# Fitting a minibinder to a CdiI immunity protein

The target is a CdiI immunity protein domain-containing protein from a Verrucomicrobiota bacterium, and the sequence here may be just one domain of it. The site is mostly helical, taking in target residues 63 to 97, with E34 and R37 alongside. Every structure and binding outcome below comes from computation, not measurement.

Target sequence: MAMEQRILERVSREFKDSDWDAVVQLLESYVGPESDRVRWDILQLSEGGVEKVRDYIKAAQTDYRDILYWAEYYKDDPMLRGRDPKKMVDEILAKWGKKNE

Starting minibinder, 73 residues: MYEEISDLVKDYLNGNIKFDKEDLKEFIKLAKSILYGYVKVLASSEDEKDKKEAEKRLKETDELIEELEKRAQ

Predicted complex (target, then binder):
Amino acid sequence: MAMEQRILERVSREFKDSDWDAVVQLLESYVGPESDRVRWDILQLSEGGVEKVRDYIKAAQTDYRDILYWAEYYKDDPMLRGRDPKKMVDEILAKWGKKNE
Amino acid sequence: MYEEISDLVKDYLNGNIKFDKEDLKEFIKLAKSILYGYVKVLASSEDEKDKKEAEKRLKETDELIEELEKRAQ
Repeated sequence: MAMEQRILERVSREFKDSDWDAVVQLLESYVGPESDRVRWDILQLSEGGVEKVRDYIKAAQTDYRDILYWAEYYKDDPMLRGRDPKKMVDEILAKWGKKNE
Repeated sequence: MYEEISDLVKDYLNGNIKFDKEDLKEFIKLAKSILYGYVKVLASSEDEKDKKEAEKRLKETDELIEELEKRAQ
């Protein structure tokens, strides 16, 4: 499966040389919709951390739309910026979830 | 994440969750930000299936938010 050159170039810029093969293998393991957009967005979210790439690939396999939303809209929303998107739903459910029925 | 938030809105509207006025206003702002944000992501997609899903979710979101705002009046 061929990956866009711009993705490979970003991996080389943002990750340690020792992590490049692992990051590329993780990105190649995603075979869902909008694959290159999703891969680019995962790199954006991961900020050079291979363990974050691993976590976001798992999230993408569950629902790739979360990756797109988090990378492309979440951080620019004044209500949401600065909050951890992976924790936010858990916090909402903890504060206002079904225990208040 | 869209479904988790939209289900939470429905739980409130059905009486399964109760808010005071301050919490309701905060919840409405948060729900609008998240639900409409997902609609925008899907609407920007080049994939026609995502664009159709965006139309479906927009209609659903408008209905949910309208009911929430009525409750906050």

Each mutant is made from the running best and compared with it. Substitutions are always in the binder.

## Helix 2 and its flanks

What's the likely effect of F to H at position 27, S to N at 33 and E to Q at 53? F27 rests on target W96, S33 grazes the target's D77 to L80 loop, and E53 brushes target R65. Likely a loss in binding. The mutant has no reliable docked structure, and the three substitutions can't be judged separately.

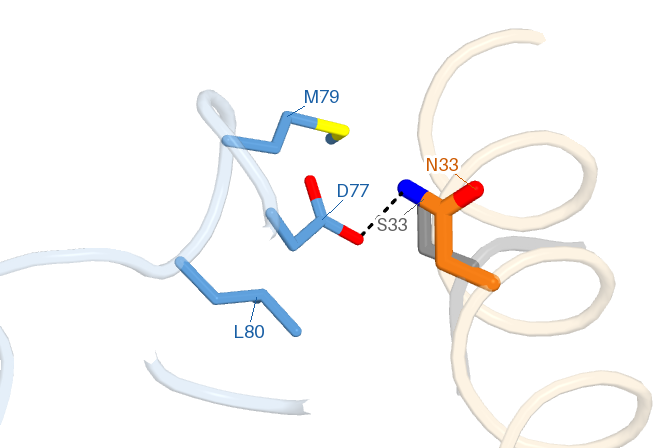
S to N at position 33 near target D77, M79 and L80, with the old side chain gray, the new one orange and target residues blue. Dashes in these pictures mark polar contacts in a single prediction; only those that persist from model to model count as bonds in the text.

Does affinity rise or fall with I to L at position 34, V to T at 41 and S to N at 45? I34 contacts target L80 and M88, V41 lies against target L68, Y69 and Y73, and S45 hydrogen-bonds to target E34. Predicted affinity rises, making this the running best. L34 now meets target Y69, Y74 and L80, T41 keeps valine's partners, and N45 bonds to target R37. Leucine may fit the aromatic patch better, though any of the three could contribute.

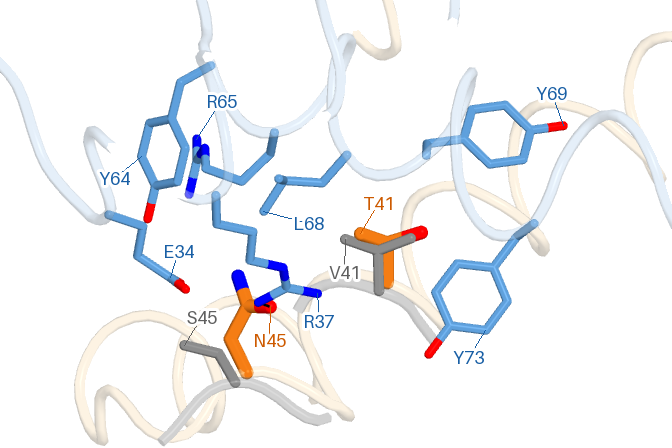
V to T at position 41 and S to N at 45, with target E34, R37, Y69 and Y73.

Is there any benefit from M to E at position 1, E to L at 4 and S to M at 33? M1 lies against target Y69, W70 and V89, and E4 against L93. S33 hydrogen-bonds to target Y69 and D77. None: this is a large predicted liability, with no dependable binding mode. A charge among nonpolar neighbors could be responsible, as could losing serine's small hydroxyl side chain.

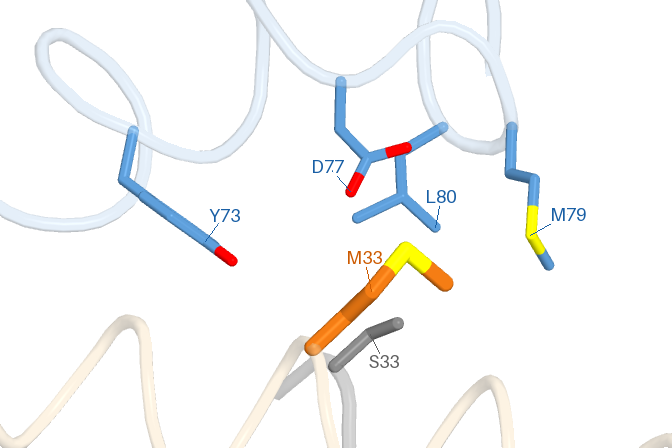
S to M at position 33, with target Y73, D77, M79 and L80.

What should we expect from M to N at position 1, N to W at 16 and L to V at 34? Besides its nonpolar contacts, M1 makes a backbone hydrogen bond to target D66. N16 skims target K98, and L34 sits against target Y69, Y74 and L80. Expect a steep loss in binding. No convincing complex emerges, perhaps because the shorter side chains at 1 and 34 leave hydrophobic surface uncovered.

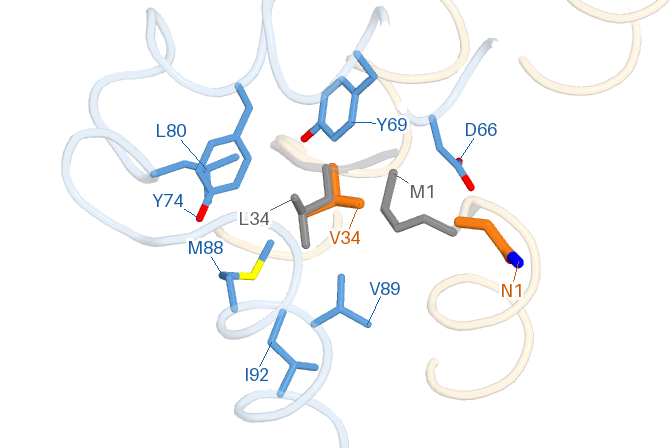
L to V at position 34 and M to N at 1, with target D66, Y69, L80 and V89.

## Around target R65 and W96

Does D to N at position 50 gain or lose affinity? D50, in helix 3, hydrogen-bonds to target Y64 and forms a salt bridge with R65, but also sits near the target's negative E34. It gains predicted affinity and becomes the running best. N50 hydrogen-bonds to both Y64 and R65, and binder N45 picks up a bond to E34. The neutral amide probably relieves repulsion while keeping aspartate's reach.

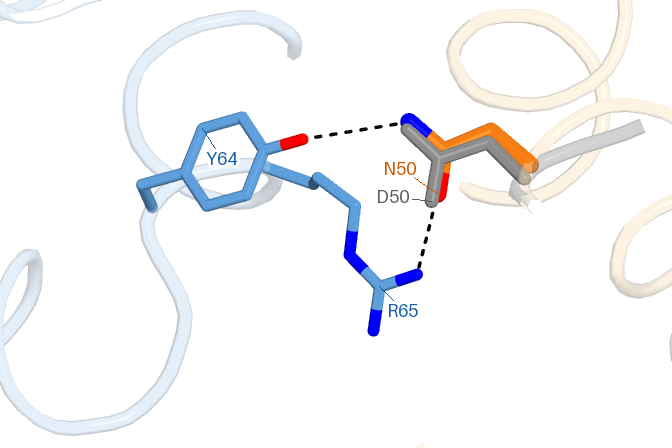
D to N at position 50, with target Y64 and R65.

Would L to I at position 8, N to K at 16 and F to G at 19 help? L8 and F19 both lean on target W96, while N16 only brushes K98. No, the prediction is weaker binding. I8 shifts to target I92 and L93, K16 finds no lasting partner, and G19 hardly reaches W96. Thinner packing around that tryptophan is a plausible cause.

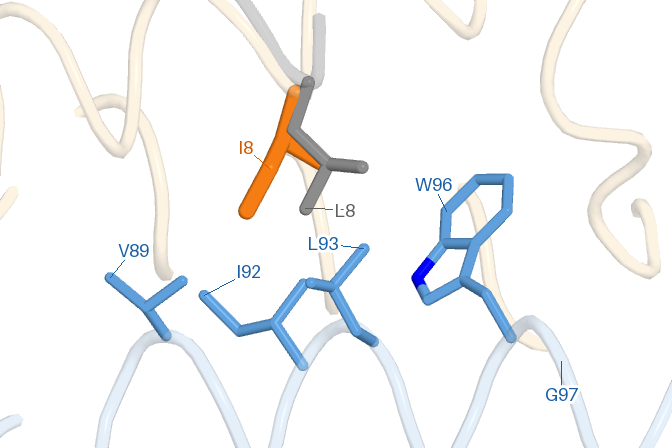
L to I at position 8, with target I92, L93 and W96.

What's the likely effect of L to M at position 8, E to Y at 26 and L to K at 30? L8 and E26 touch target W96, E26 also pairs with target K95, and L30 nestles against target M79 and I92. Likely a large loss in binding. The mutant can't be placed with confidence. Lysine's charge in a greasy spot is one suspect, but it isn't tested alone.

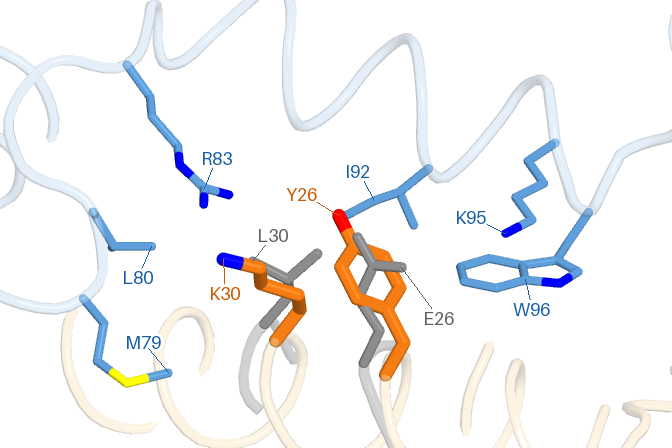
L to K at position 30 and E to Y at 26, with target M79, I92, K95 and W96.

Which way does affinity move with F to L at position 27, L to E at 34 and E to Q at 53? F27 contacts target W96, L34 now touches target Y69, L80 and M88, and E53 has a salt bridge to target R65. Sharply down, by prediction, with no trustworthy pose. Burying a carboxylate at 34 would be costly, and the lost ring and ion pair may add to it.

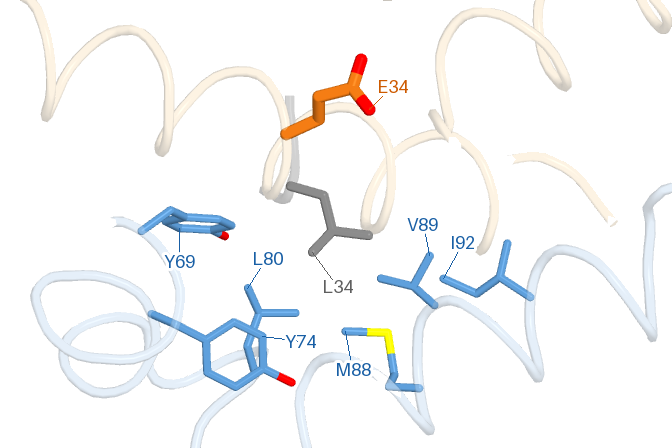
L to E at position 34, overlaid on the earlier design's pose, with target Y69, L80 and M88.

## Target I92 and Y64, and their neighbors

Does binding benefit from I to G at position 5? I5, in helix 1, only grazes target V89, I92 and L93. No, it's a predicted liability. G5 makes no stable contact, binder M1 leaves target W70 and V89, and binder E4 leaves L93. Isoleucine may hold the start of the helix in position, something a flexible glycine would do poorly.

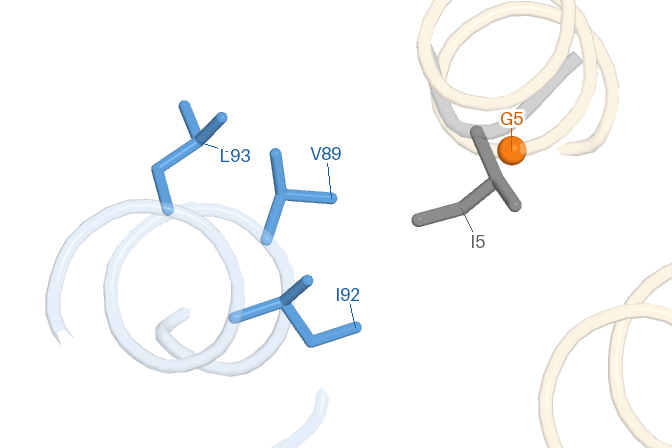
I to G at position 5, with target V89, I92 and L93.

What comes of G to A at position 15, L to H at 30 and Y to F at 38? G15 has no regular target partner, L30 touches target M79 and I92, and Y38 hydrogen-bonds to target D63 and R65. Likely a major loss in binding. A15 stays off the target, H30 sits among target M79, M88 and I92, and F38 lies against target D66 and Y69. A polar ring in a nonpolar pocket and the missing tyrosine hydroxyl are both possible causes.

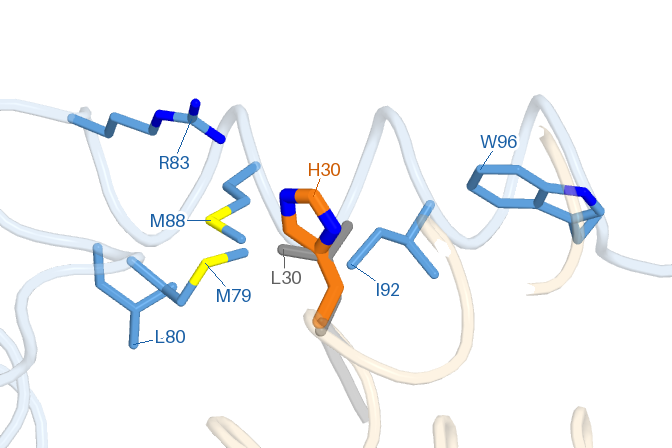
L to H at position 30, with target M79, M88 and I92.

Does N to T at position 50 raise or lower affinity? N50 hydrogen-bonds to target Y64 and R65. It lowers predicted affinity greatly. T50 keeps no consistent contact with the target. Being neutral and polar is apparently not enough, since threonine's hydroxyl seems unable to reach the partners that aspartate and asparagine both do.

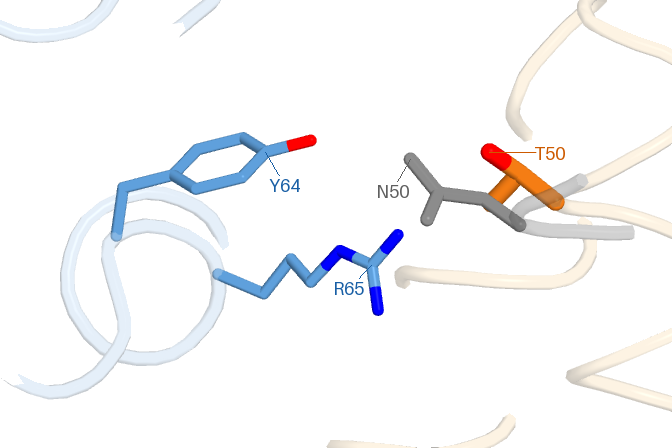
N to T at position 50, with target Y64 and R65.

Is anything gained from I to E at position 5, L to F at 8 and L to F at 30? I5 skims target V89, I92 and L93, L8 meets target W96, and L30 meets target M79 and I92. No, modelled binding is far weaker, and no clear pose appears. The two rings may crowd the interface, or the new charge may unsettle helix 1.

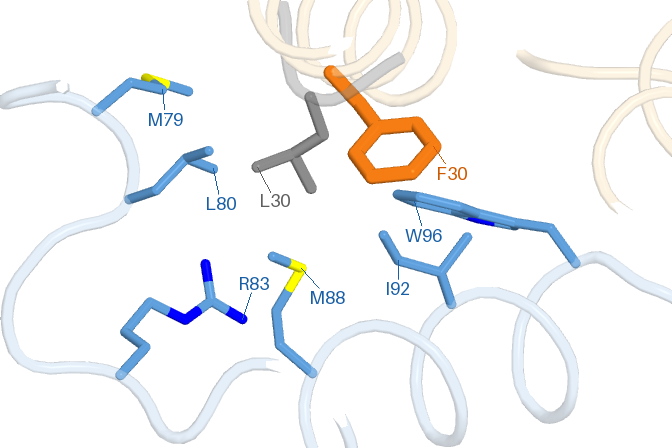
L to F at position 30, overlaid on the earlier design's pose, with target M79, I92 and W96.

What's the likely effect of I to N at position 5? Again, the isoleucine makes only glancing contact with target V89, I92 and L93. Likely a loss in binding. N5 just brushes V89, binder M1 loses V89 and its backbone bond to target D66, and binder E4 loses L93. Together with the glycine mutant, this suggests that hydrophobic bulk here supports neighboring contacts.

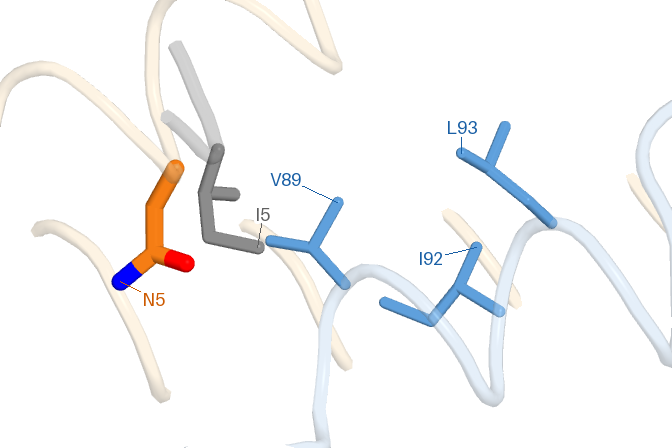
I to N at position 5, with target V89, I92 and L93.

## Target K95, Y69 and W96

Does E to L at position 26 gain or lose affinity? E26 forms a salt bridge with target K95 and lies against W96. Neither, according to the prediction, so the running best stays. L26 keeps the W96 contact and gives up the ion pair, which suggests that the salt bridge is dispensable when packing is preserved.

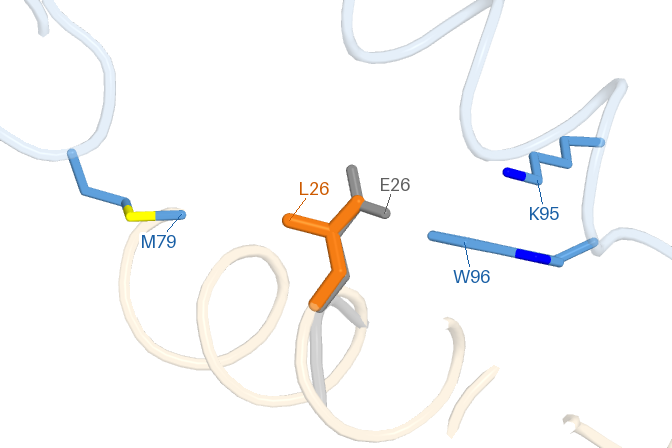
E to L at position 26, with target M79, K95 and W96.

Is there any benefit from L back to I at position 34? L34 fits against target Y69, L80 and M88. None: the predicted penalty is large. I34 makes only faint contact with target Y69, L80 and I92, and binder Y38 loses its hydrogen bond to target R65. The two side chains are isomers, so shape is the likely explanation, with leucine branching farther from the backbone. This also hints that leucine contributed to the earlier three-substitution gain.

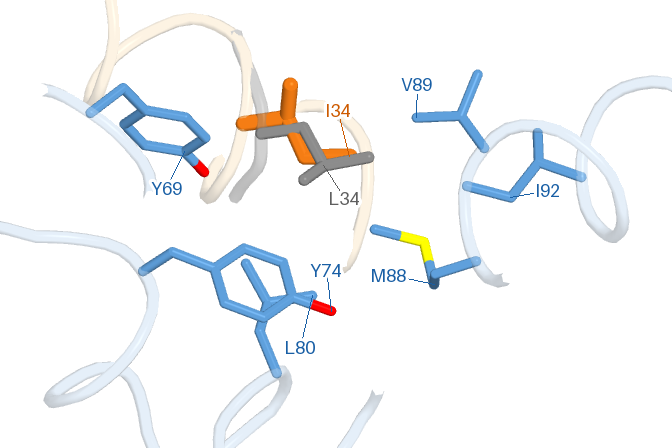
L to I at position 34, with target Y69, Y74, L80 and I92.

What should we expect from G to V at position 37? G37, in helix 2, lightly touches target Y69. Expect a severe loss in binding, with no credible docking. The helix probably passes so close to the target's tyrosines that valine has no room.

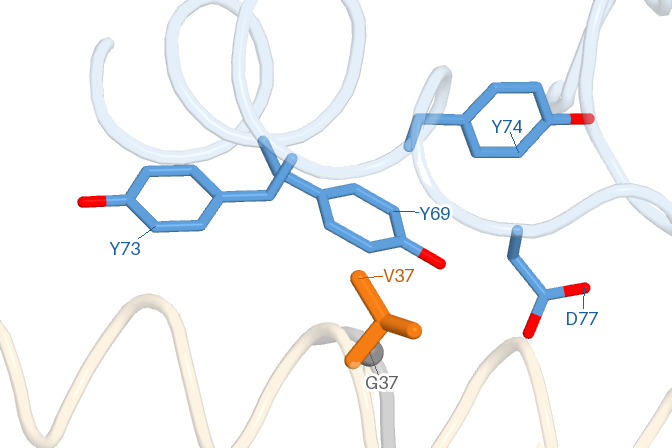
G to V at position 37, with target Y69, Y73, Y74 and D77.

Is affinity higher or lower with Y to Q at position 2, E to Q at 26 and Y to I at 38? Y2 brushes target D66, E26 contacts target K95 and W96, and Y38 bonds to target D63 and R65. Predicted affinity is much lower, and the pose is unresolved. Since position 26 tolerates leucine, the lost tyrosines are likelier causes, especially the hydrogen-bonding Y38.

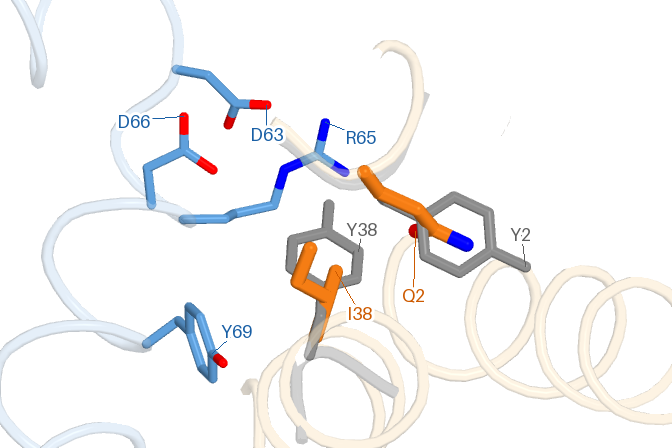
Y to I at position 38 and Y to Q at 2, with target D63, R65, D66 and Y69.

Does binding benefit from F to Y at position 19? F19 sits in a binder loop, against target W96. Yes, there is a predicted benefit, and this becomes the running best. Y19 keeps the ring contact and adds a hydrogen bond to the W96 backbone. That bond probably accounts for the gain, which comes even though binder D23 loses a salt bridge to target K95.

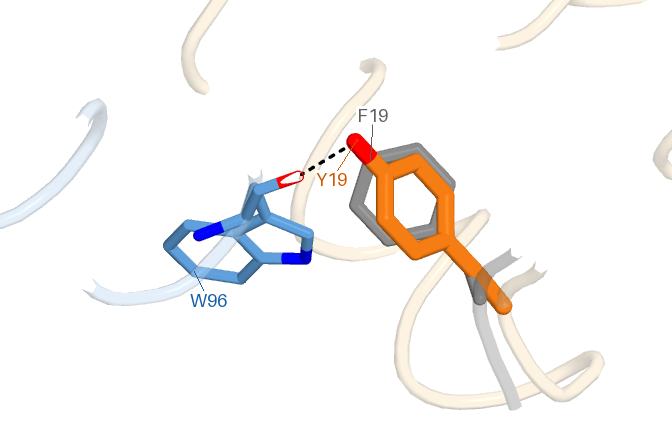
F to Y at position 19, with target W96.

## What this target wants

The best design overall carries Y19, L34, T41, N45 and N50, and is predicted to bind far better than the start, with a confidently modelled interface.

Final sequence: MYEEISDLVKDYLNGNIKYDKEDLKEFIKLAKSLLYGYVKTLASNEDEKNKKEAEKRLKETDELIEELEKRAQ

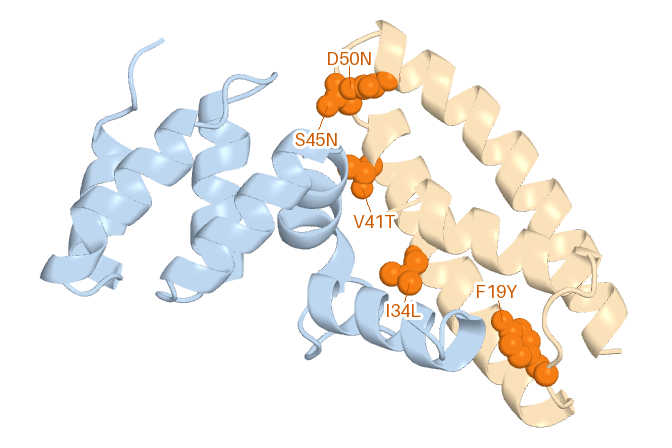
The final complex, with the target pale blue, the binder pale orange and side chains that differ from the start as orange spheres.

In the middle of the interface, the predictions favor leucine at binder position 34, against target Y69, Y74 and L80, and glycine at 37. Around target W96, they favor tyrosine at 19 for both packing and hydrogen bonding, while 26 accepts glutamate or leucine. Isoleucine at 5 appears to brace helix 1. At the polar end, they favor asparagine at 50, which reaches target Y64 and R65 without bringing negative charge near E34.

Evidence from combined substitutions is less certain, but supports keeping binder M1, L8, F27 and L30 for nonpolar packing, and S33 and Y38 for hydrogen bonds. T41 and N45 are carried forward without individual tests.

The predictions argue against isoleucine at 34, valine at 37, threonine at 50, and glycine or asparagine at 5. More tentatively, they discourage charged or polar side chains at 1, 30 and 34, where the target offers mainly hydrophobic surface.